User: The site on this target, a DUF1801 domain-containing protein from Flavobacterium, has a tryptophan in one of its loops as its most distinctive residue. Here are the two chains.
Target sequence: MDTETASFFEKLSHPLQAGILHLRDGIKNSFPSLRENIKWNAPNYQYKDIDFLTFNLAKPKEIRLVLHRGAKVKEALTDNLIDDQSGLLQWAAKDRAILTFSSMDEITAQEQNLKAIIQKWMDRL
Starting minibinder, 64 residues: SEELYDEVVELLKKKNTPEHLNAIQLFFGYYILGDKEDLKEATKFVEKKGDEKLKKVFKEVISQ

Structure prediction before any mutation:
């Protein structure tokens, strides 16, 4: 774990920080091959050197997990990148979507759906 | 442009205050997600607290 990542979590001050830490632990335990760093002032995860999963903690009442394919130019998509039957994803584009959590209860209720979504996204990278 | 986006992020990061660092996340929400509320909050912050260089680059990036 690099120094910047350690410092970020050590200094983390957010009303939902217990939920943020729980999500982080779940991601690391379920997907140990992912690289974790700090990018855009938030925890960020890479698969095959592609930034694809980034926390957004700008709002004190919620945690957003952003799924994307980084900044590189990608071929156009005809459909959303994955098929999400859970309804958790809010799509901003065919390769950019958000999951939003406002409580630990929401996080624990949706943990298995989140894991499935992350795996499906990784399979498309 | 991606260069202007990176410059906004670096200008905010260099100031290294909690509010400037939070603005990076608001700007990410706008730039990656198109989130209009994030843009509104980032714009309010930059107009109220940003130095002149940040204001200029930010305005240029959001006008594209």
């Amino acid at each position: 774990m690099d120094t910047e990542t350690a410092s970020f979590f050590e200094k983390l001050s957010h009303p939902l920080q217990a939920g943020i830490l729980h999500l982080r632990d779940g991601i690391k335990n379920s997907f140990p091959s992912l690289r974790e760093n700090i990018k855009w002032n938030a925890p960020n995860y890479q698969y095959k050197d592609i930034d694809f999963l980034t926390f957004n903690l700008a709002k004190p009442k919620e945690i957003r997990l952003v799924l994307h394919r980084g900044a590189k130019v990608k071929e156009a998509l005809t459909d959303n990148l994955i098929d999400d039957q859970s309804g958790l994803l809010q799509w901003a584009a065919k390769d950019r979507a958000i999951l939003t959590f406002s409580s630990m209860d929401e996080i624990t209720a949706q943990e298995q759906n989140l894991k499935a979504i992350i795996q499906k996204w990784m399979d498309r990278l | 442009s991606e260069e202007l986006y990176d410059e906004v992020v670096e200008l905010l990061k260099k100031k290294n205050t909690p509010e400037h660092l939070n603005a990076i996340q608001l700007f990410f929400g706008y730039y990656i997600l198109g989130d209009k509320e994030d843009l509104k909050e980032a714009t309010k912050f930059v107009e109220k607290k940003g130095d002149e260089k940040l204001k200029k680059v930010f305005k240029e990036v959001i006008s594209q």
That tryptophan is the target's Trp40. What does the binder set against it?

Advisor: Tyr5 on helix 1, and Ile24 and Phe28 on helix 2. Around them, the binder's Gln25 bonds to the target's loop backbone near Asn41, Leu33 sits against Val66, Ala92 and Ile98, and Asp35 and Asp38 face the positive Arg64, with Asp38 also reaching Lys59. Every structure and every gain, loss or tie discussed here is a computed estimate, not a measurement.

User: Start with histidine in place of Asn22, on helix 2 beside the target's Ala58. What happens?

Advisor: Predicted affinity rises, and the histidine version becomes the template. Both side chains rest against Ala58, so that contact doesn't separate them. The larger histidine ring may simply fill more space there.

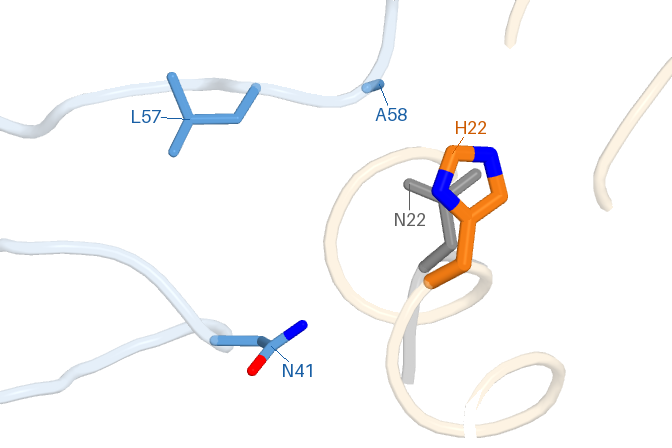
Histidine (orange) in place of Asn22 (gray), with the target's Asn41, Leu57 and Ala58 in blue. These views use one predicted model apiece and draw its polar contacts as dashes; a bond that most other predictions lack is treated as absent in the text.

User: Next, asparagine in place of Asp38, on helix 3. The size is nearly the same, but the charge is gone.

Advisor: This one scores below the template, which stays as it was. Asp38 forms salt bridges with the target's Lys59 and Arg64; Asn38 keeps only a slight contact with Arg64. Losing a negative charge between two positive residues is the likely reason.

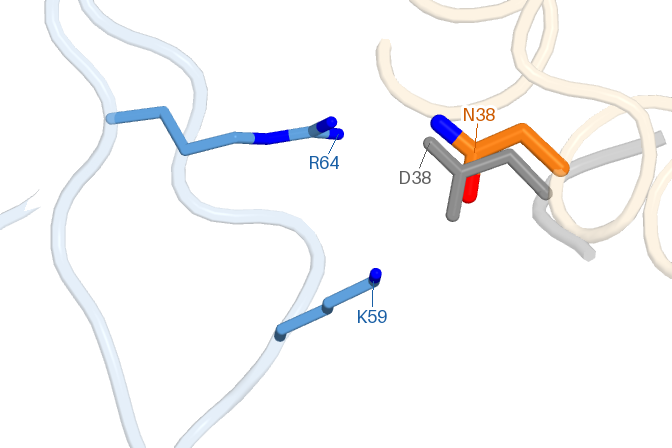
Asparagine in place of Asp38, near the target's Lys59 and Arg64.

User: What about isoleucine in place of Leu21, at the start of helix 2 beside the target's Asn41?

Advisor: Predicted affinity falls sharply, so the template is kept. Leu21 has a backbone hydrogen bond to Asn41. With isoleucine that bond is gone, and the side chain leans on Asn41 instead. The lost bond may account for part of the drop.

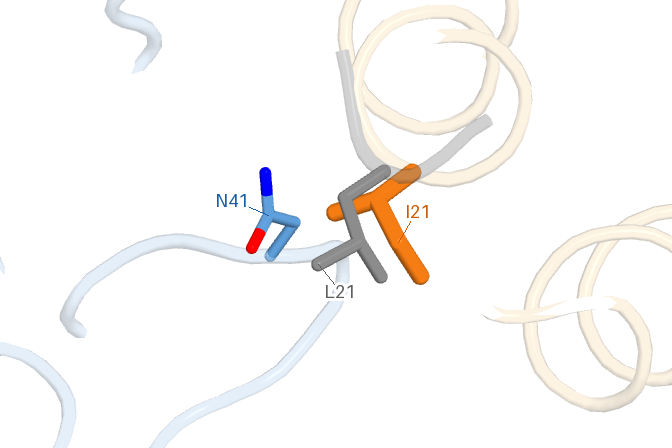
Isoleucine in place of Leu21, beside the target's Asn41.

User: Now isoleucine in place of Gln25, in the middle of helix 2. It swaps a polar side chain for a greasy one.

Advisor: The substitution is predicted to diminish binding severely, and the template stands. Gln25's side chain bonds to the backbone of Asn41, and its own backbone bonds to Asn56. Ile25 has neither and touches only Ala58. The whole binder also shifts, and Asp38 loses both salt bridges. Isoleucine probably fails because it can't hydrogen-bond through its side chain.

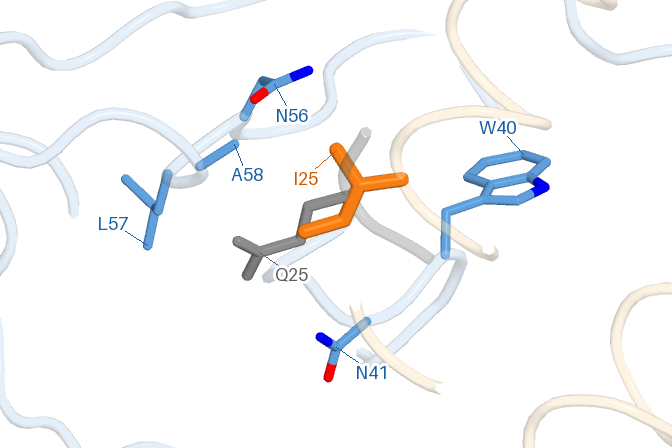
Isoleucine in place of Gln25, with the target's Trp40, Asn41, Asn56, Leu57 and Ala58.

User: Back to position 21: lysine in place of Leu21?

Advisor: Predicted binding is reduced, and the template is unchanged. The backbone bond to Asn41 survives this time, and the lysine side chain even rests on Asn41. That bond alone is therefore not enough; a charged side chain may suit this spot less well than a greasy one.

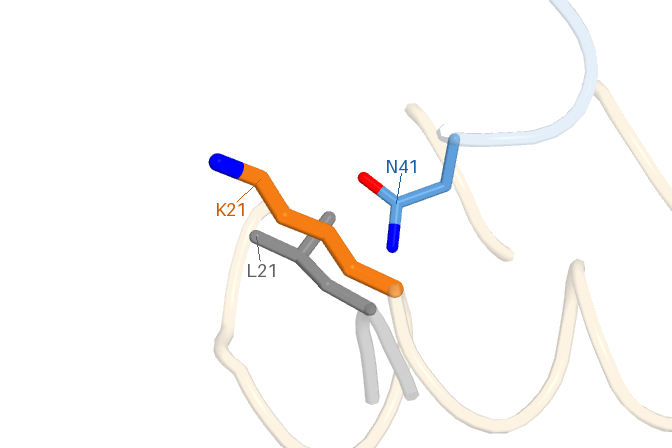
Lysine in place of Leu21, beside the target's Asn41.

User: The next step makes two substitutions at once: phenylalanine in place of Leu21 and threonine in place of Phe28. Position 28 faces Trp40, Thr54, Asn56 and Val66 on the target.

Advisor: Predicted affinity decreases by a large margin, and the pair is dropped. The model can't place this binder with confidence, so there are no new contacts to compare. Threonine is much smaller than phenylalanine and not aromatic, which may matter, but the two substitutions can't be told apart here.

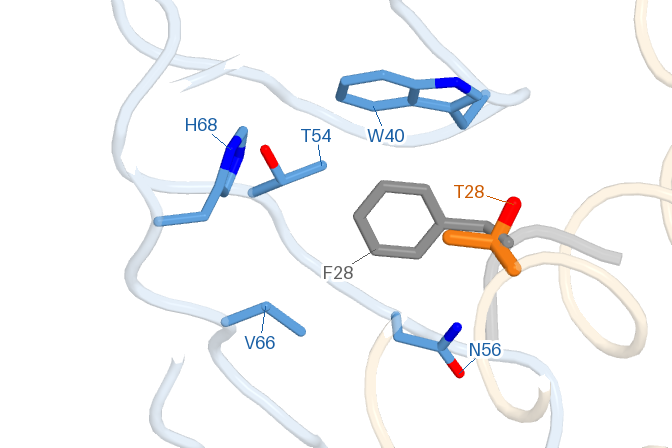
Threonine in place of Phe28, near the target's Trp40, Thr54, Asn56, Val66 and His68.

User: On helix 1, isoleucine in place of Val9, which also touches Trp40?

Advisor: Predicted binding is essentially unchanged, so the template keeps its valine. Both side chains lie against Trp40. They are similar in size and equally greasy, which fits a tie.

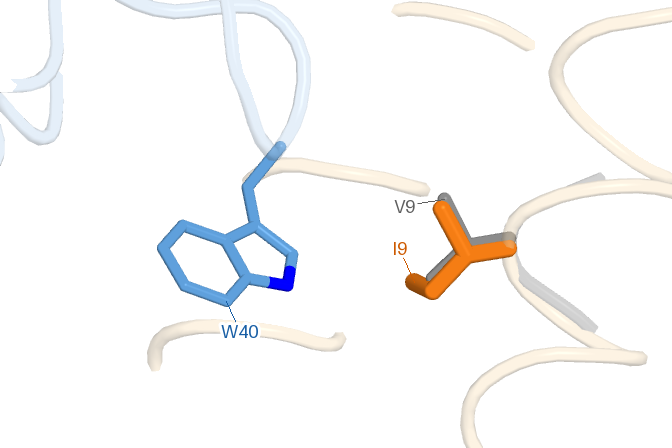
Isoleucine in place of Val9, against the target's Trp40.

User: Another pair: phenylalanine in place of Leu21 again, now with glutamate in place of Leu33. Leu33 sits on Arg64, Val66 and Ile98.

Advisor: The pair scores below the template and isn't carried forward. On paper it gains: Glu33 forms a salt bridge with Arg64 and a hydrogen bond with Asn56, and Phe21 keeps the backbone bond to Asn41. One possible cost is placing a charge against greasy Val66 and Ile98, but either substitution could be responsible.

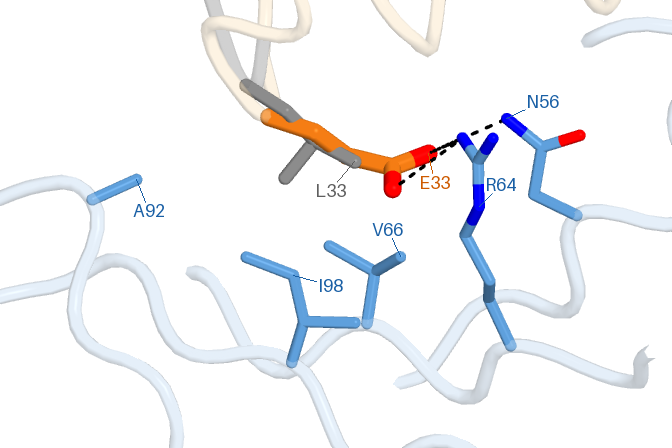
Glutamate in place of Leu33, with the target's Asn56, Arg64, Val66, Ala92 and Ile98.

User: And histidine in place of Leu21?

Advisor: Here too, predicted affinity falls, and Leu21 stays in the template. The backbone bond to Asn41 is intact, so the listed contacts don't explain the loss. Histidine is more polar than leucine, which may count against it.

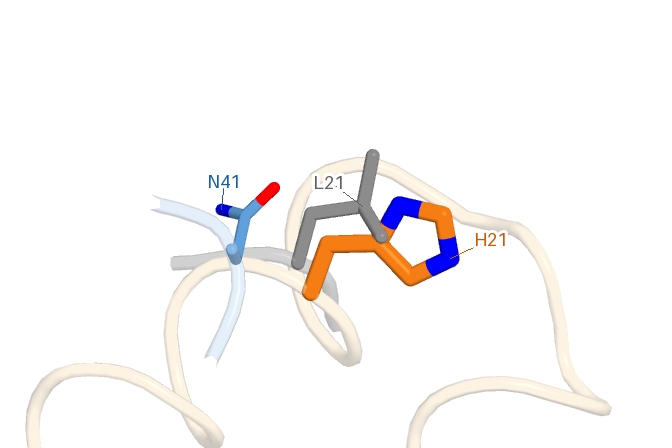
Histidine in place of Leu21, beside the target's Asn41.

User: Leucine in place of Ile24 only changes where the side chain branches. Does that matter against Trp40 and Asn41?

Advisor: It does: the substitution is predicted to boost binding, and Leu24 joins the template. It touches the same two residues as Ile24. Nearby, Tyr5 now reaches the target's Ala71, Leu21 rests on Asn41 and Phe28 meets His68. The leucine shape may let its neighbors settle better.

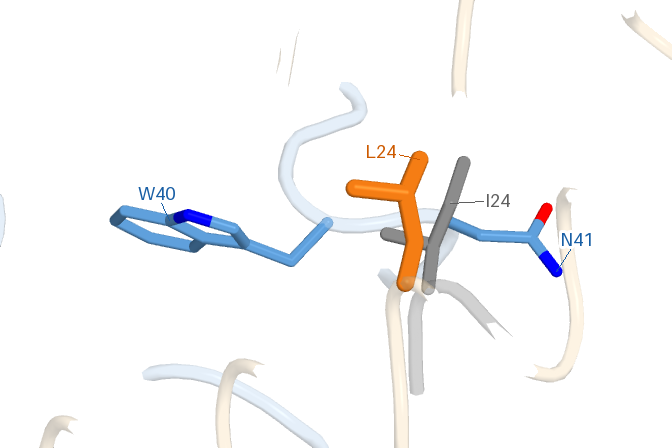
Leucine in place of Ile24, with the target's Trp40 and Asn41.

User: From that new template, methionine in place of Ile32, near the end of helix 2?

Advisor: Predicted affinity increases, so Met32 is carried forward. The backbone bond to Arg96 remains, as do the contacts with His68 and Arg96, while the one with Ala71 drops out. Methionine's longer, more flexible side chain may fit this uneven surface better, though the contacts themselves hardly show why.

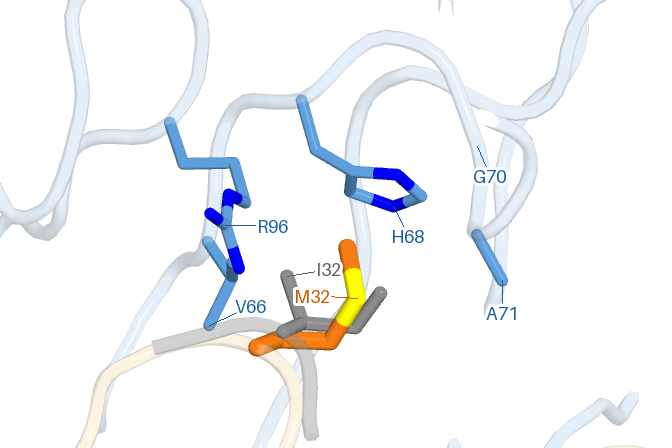
Methionine in place of Ile32, with the target's Val66, His68, Gly70, Ala71 and Arg96.

User: Now alanine in place of Phe28, which strips away the whole ring.

Advisor: There is almost no difference in predicted binding, and the template keeps Phe28. Ala28 touches only Trp40, giving up Thr54, Asn56 and Val66. Meanwhile Met32 moves onto Trp40 and Thr54, and His22 bonds to the backbone of Ala58. Those new contacts may make up for the missing ring.

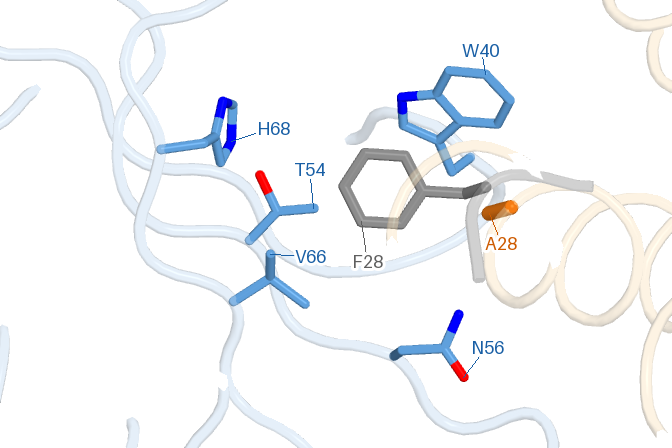
Alanine in place of Phe28, with the target's Trp40, Thr54, Asn56, Val66 and His68.

User: Two together: aspartate in place of Gln25 and alanine in place of Leu33.

Advisor: Predicted binding is much reduced, and neither is kept. Asp25 still bonds to Asn41, but no longer to its backbone, and it loses Leu57. Ala33 keeps Ile98 but loses Val66. Both new side chains are shorter, which probably costs contact, yet the blame can't be divided between them.

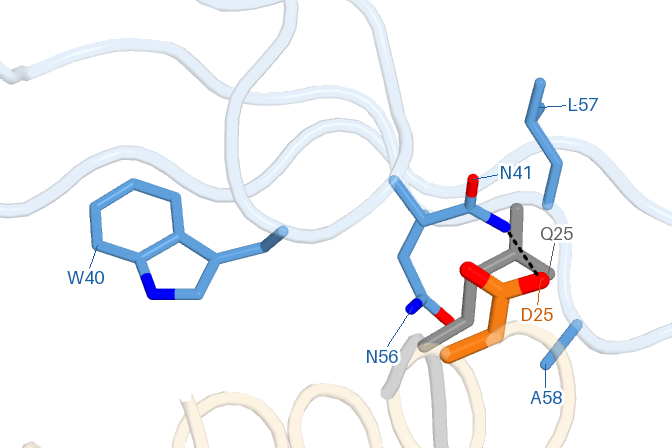
Aspartate in place of Gln25, with the target's Trp40, Asn41, Asn56, Leu57 and Ala58.

User: Threonine in place of Asp38, then, between Lys59 and Arg64?

Advisor: It scores below the template, so Asp38 remains. Both salt bridges vanish, leaving a faint contact with Lys59. As with asparagine, the missing negative charge is the likely cause.

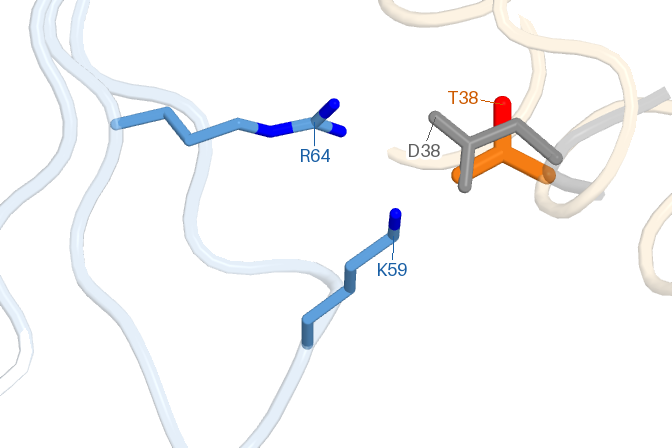
Threonine in place of Asp38, near the target's Lys59 and Arg64.

User: What if tyrosine goes in place of Gly29, which makes only slight contact with Asn56 and Arg64?

Advisor: Predicted affinity drops steeply, and the glycine stays. Tyr29 does make bonds of its own, to Asn56 and to the backbone of Phe55. But Leu21 and Gln25 lose their backbone bonds to Asn41 and Asn56, and His22 comes away from Ala58. A side chain this large probably pushes its neighbors out of place.

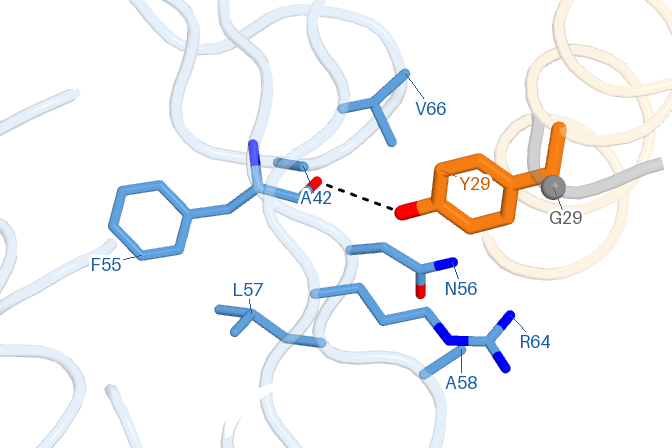
Tyrosine in place of Gly29, with the target's Ala42, Phe55, Asn56, Leu57, Ala58, Arg64 and Val66.

User: Lysine in place of Leu33, this time with nothing else changed?

Advisor: Lysine is predicted to diminish binding greatly, and the template holds. It still touches Val66 and Ile98, but its positive charge now sits close to Arg64, also positive. Repulsion is a likely reason.

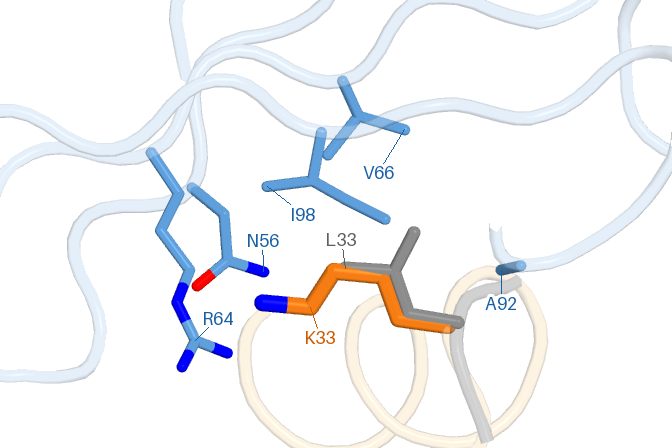
Lysine in place of Leu33, with the target's Asn56, Arg64, Val66, Ala92 and Ile98.

User: One more pair: phenylalanine in place of Tyr5, which hydrogen-bonds to Trp40, and isoleucine in place of Asp35, which has a salt bridge with Arg64.

Advisor: Together they score above the template and are carried forward. Phe5 trades the hydrogen bond for contact with Trp40 and Ala71. Ile35 gives up the salt bridge and only grazes Arg64 and Ile98. Greasier side chains may suit these spots, but the two weren't tried separately, so the gain belongs to the pair.

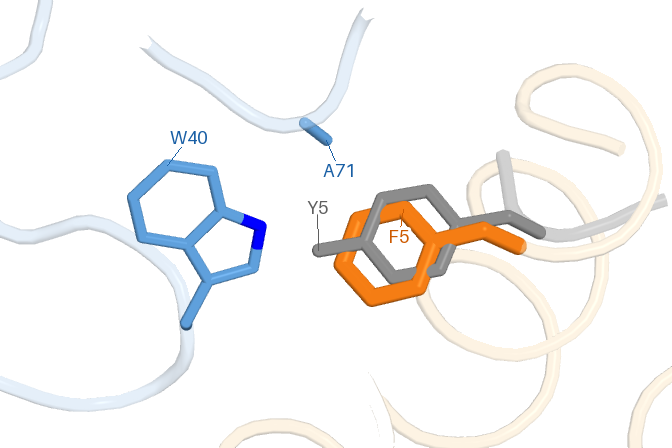
Phenylalanine in place of Tyr5, against the target's Trp40 and Ala71.

User: Which design comes out best overall?

Advisor: This last one, predicted to bind far better than the start. It carries Phe5, His22, Leu24, Met32 and Ile35.
Final design: SEELFDEVVELLKKKNTPEHLHALQLFFGYYMLGIKEDLKEATKFVEKKGDEKLKKVFKEVISQ

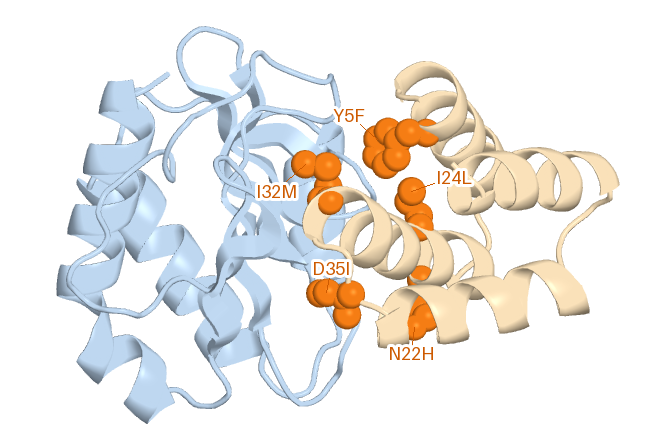
The whole final complex, target pale blue and binder pale orange, with the side chains that differ from the start as orange spheres.

User: So what does this target want from a binder?

Advisor: The predictions favor a greasy surface around Trp40: leucine at 24, valine or isoleucine at 9, and phenylalanine at 5, though that last one was tested only alongside Ile35. Phe28 belongs to this patch, yet alanine nearly matches it, so its ring seems replaceable.

Beside Asn41, leucine is favored at 21; isoleucine, lysine and histidine all lose there. Gln25 appears valuable for its side-chain bond to the loop backbone, and isoleucine is a poor stand-in. Histidine at 22 and methionine at 32 are each favored over the original residue.

Against Val66 and Ile98, position 33 favors leucine. Lysine is clearly disfavored, while glutamate and alanine lost only in pairs, so the case against them is weaker. Position 38 favors aspartate, whose negative charge answers Lys59 and Arg64; both neutral replacements lose. Finally, the predictions advise against bulk at Gly29, where new bonds came at the expense of older ones.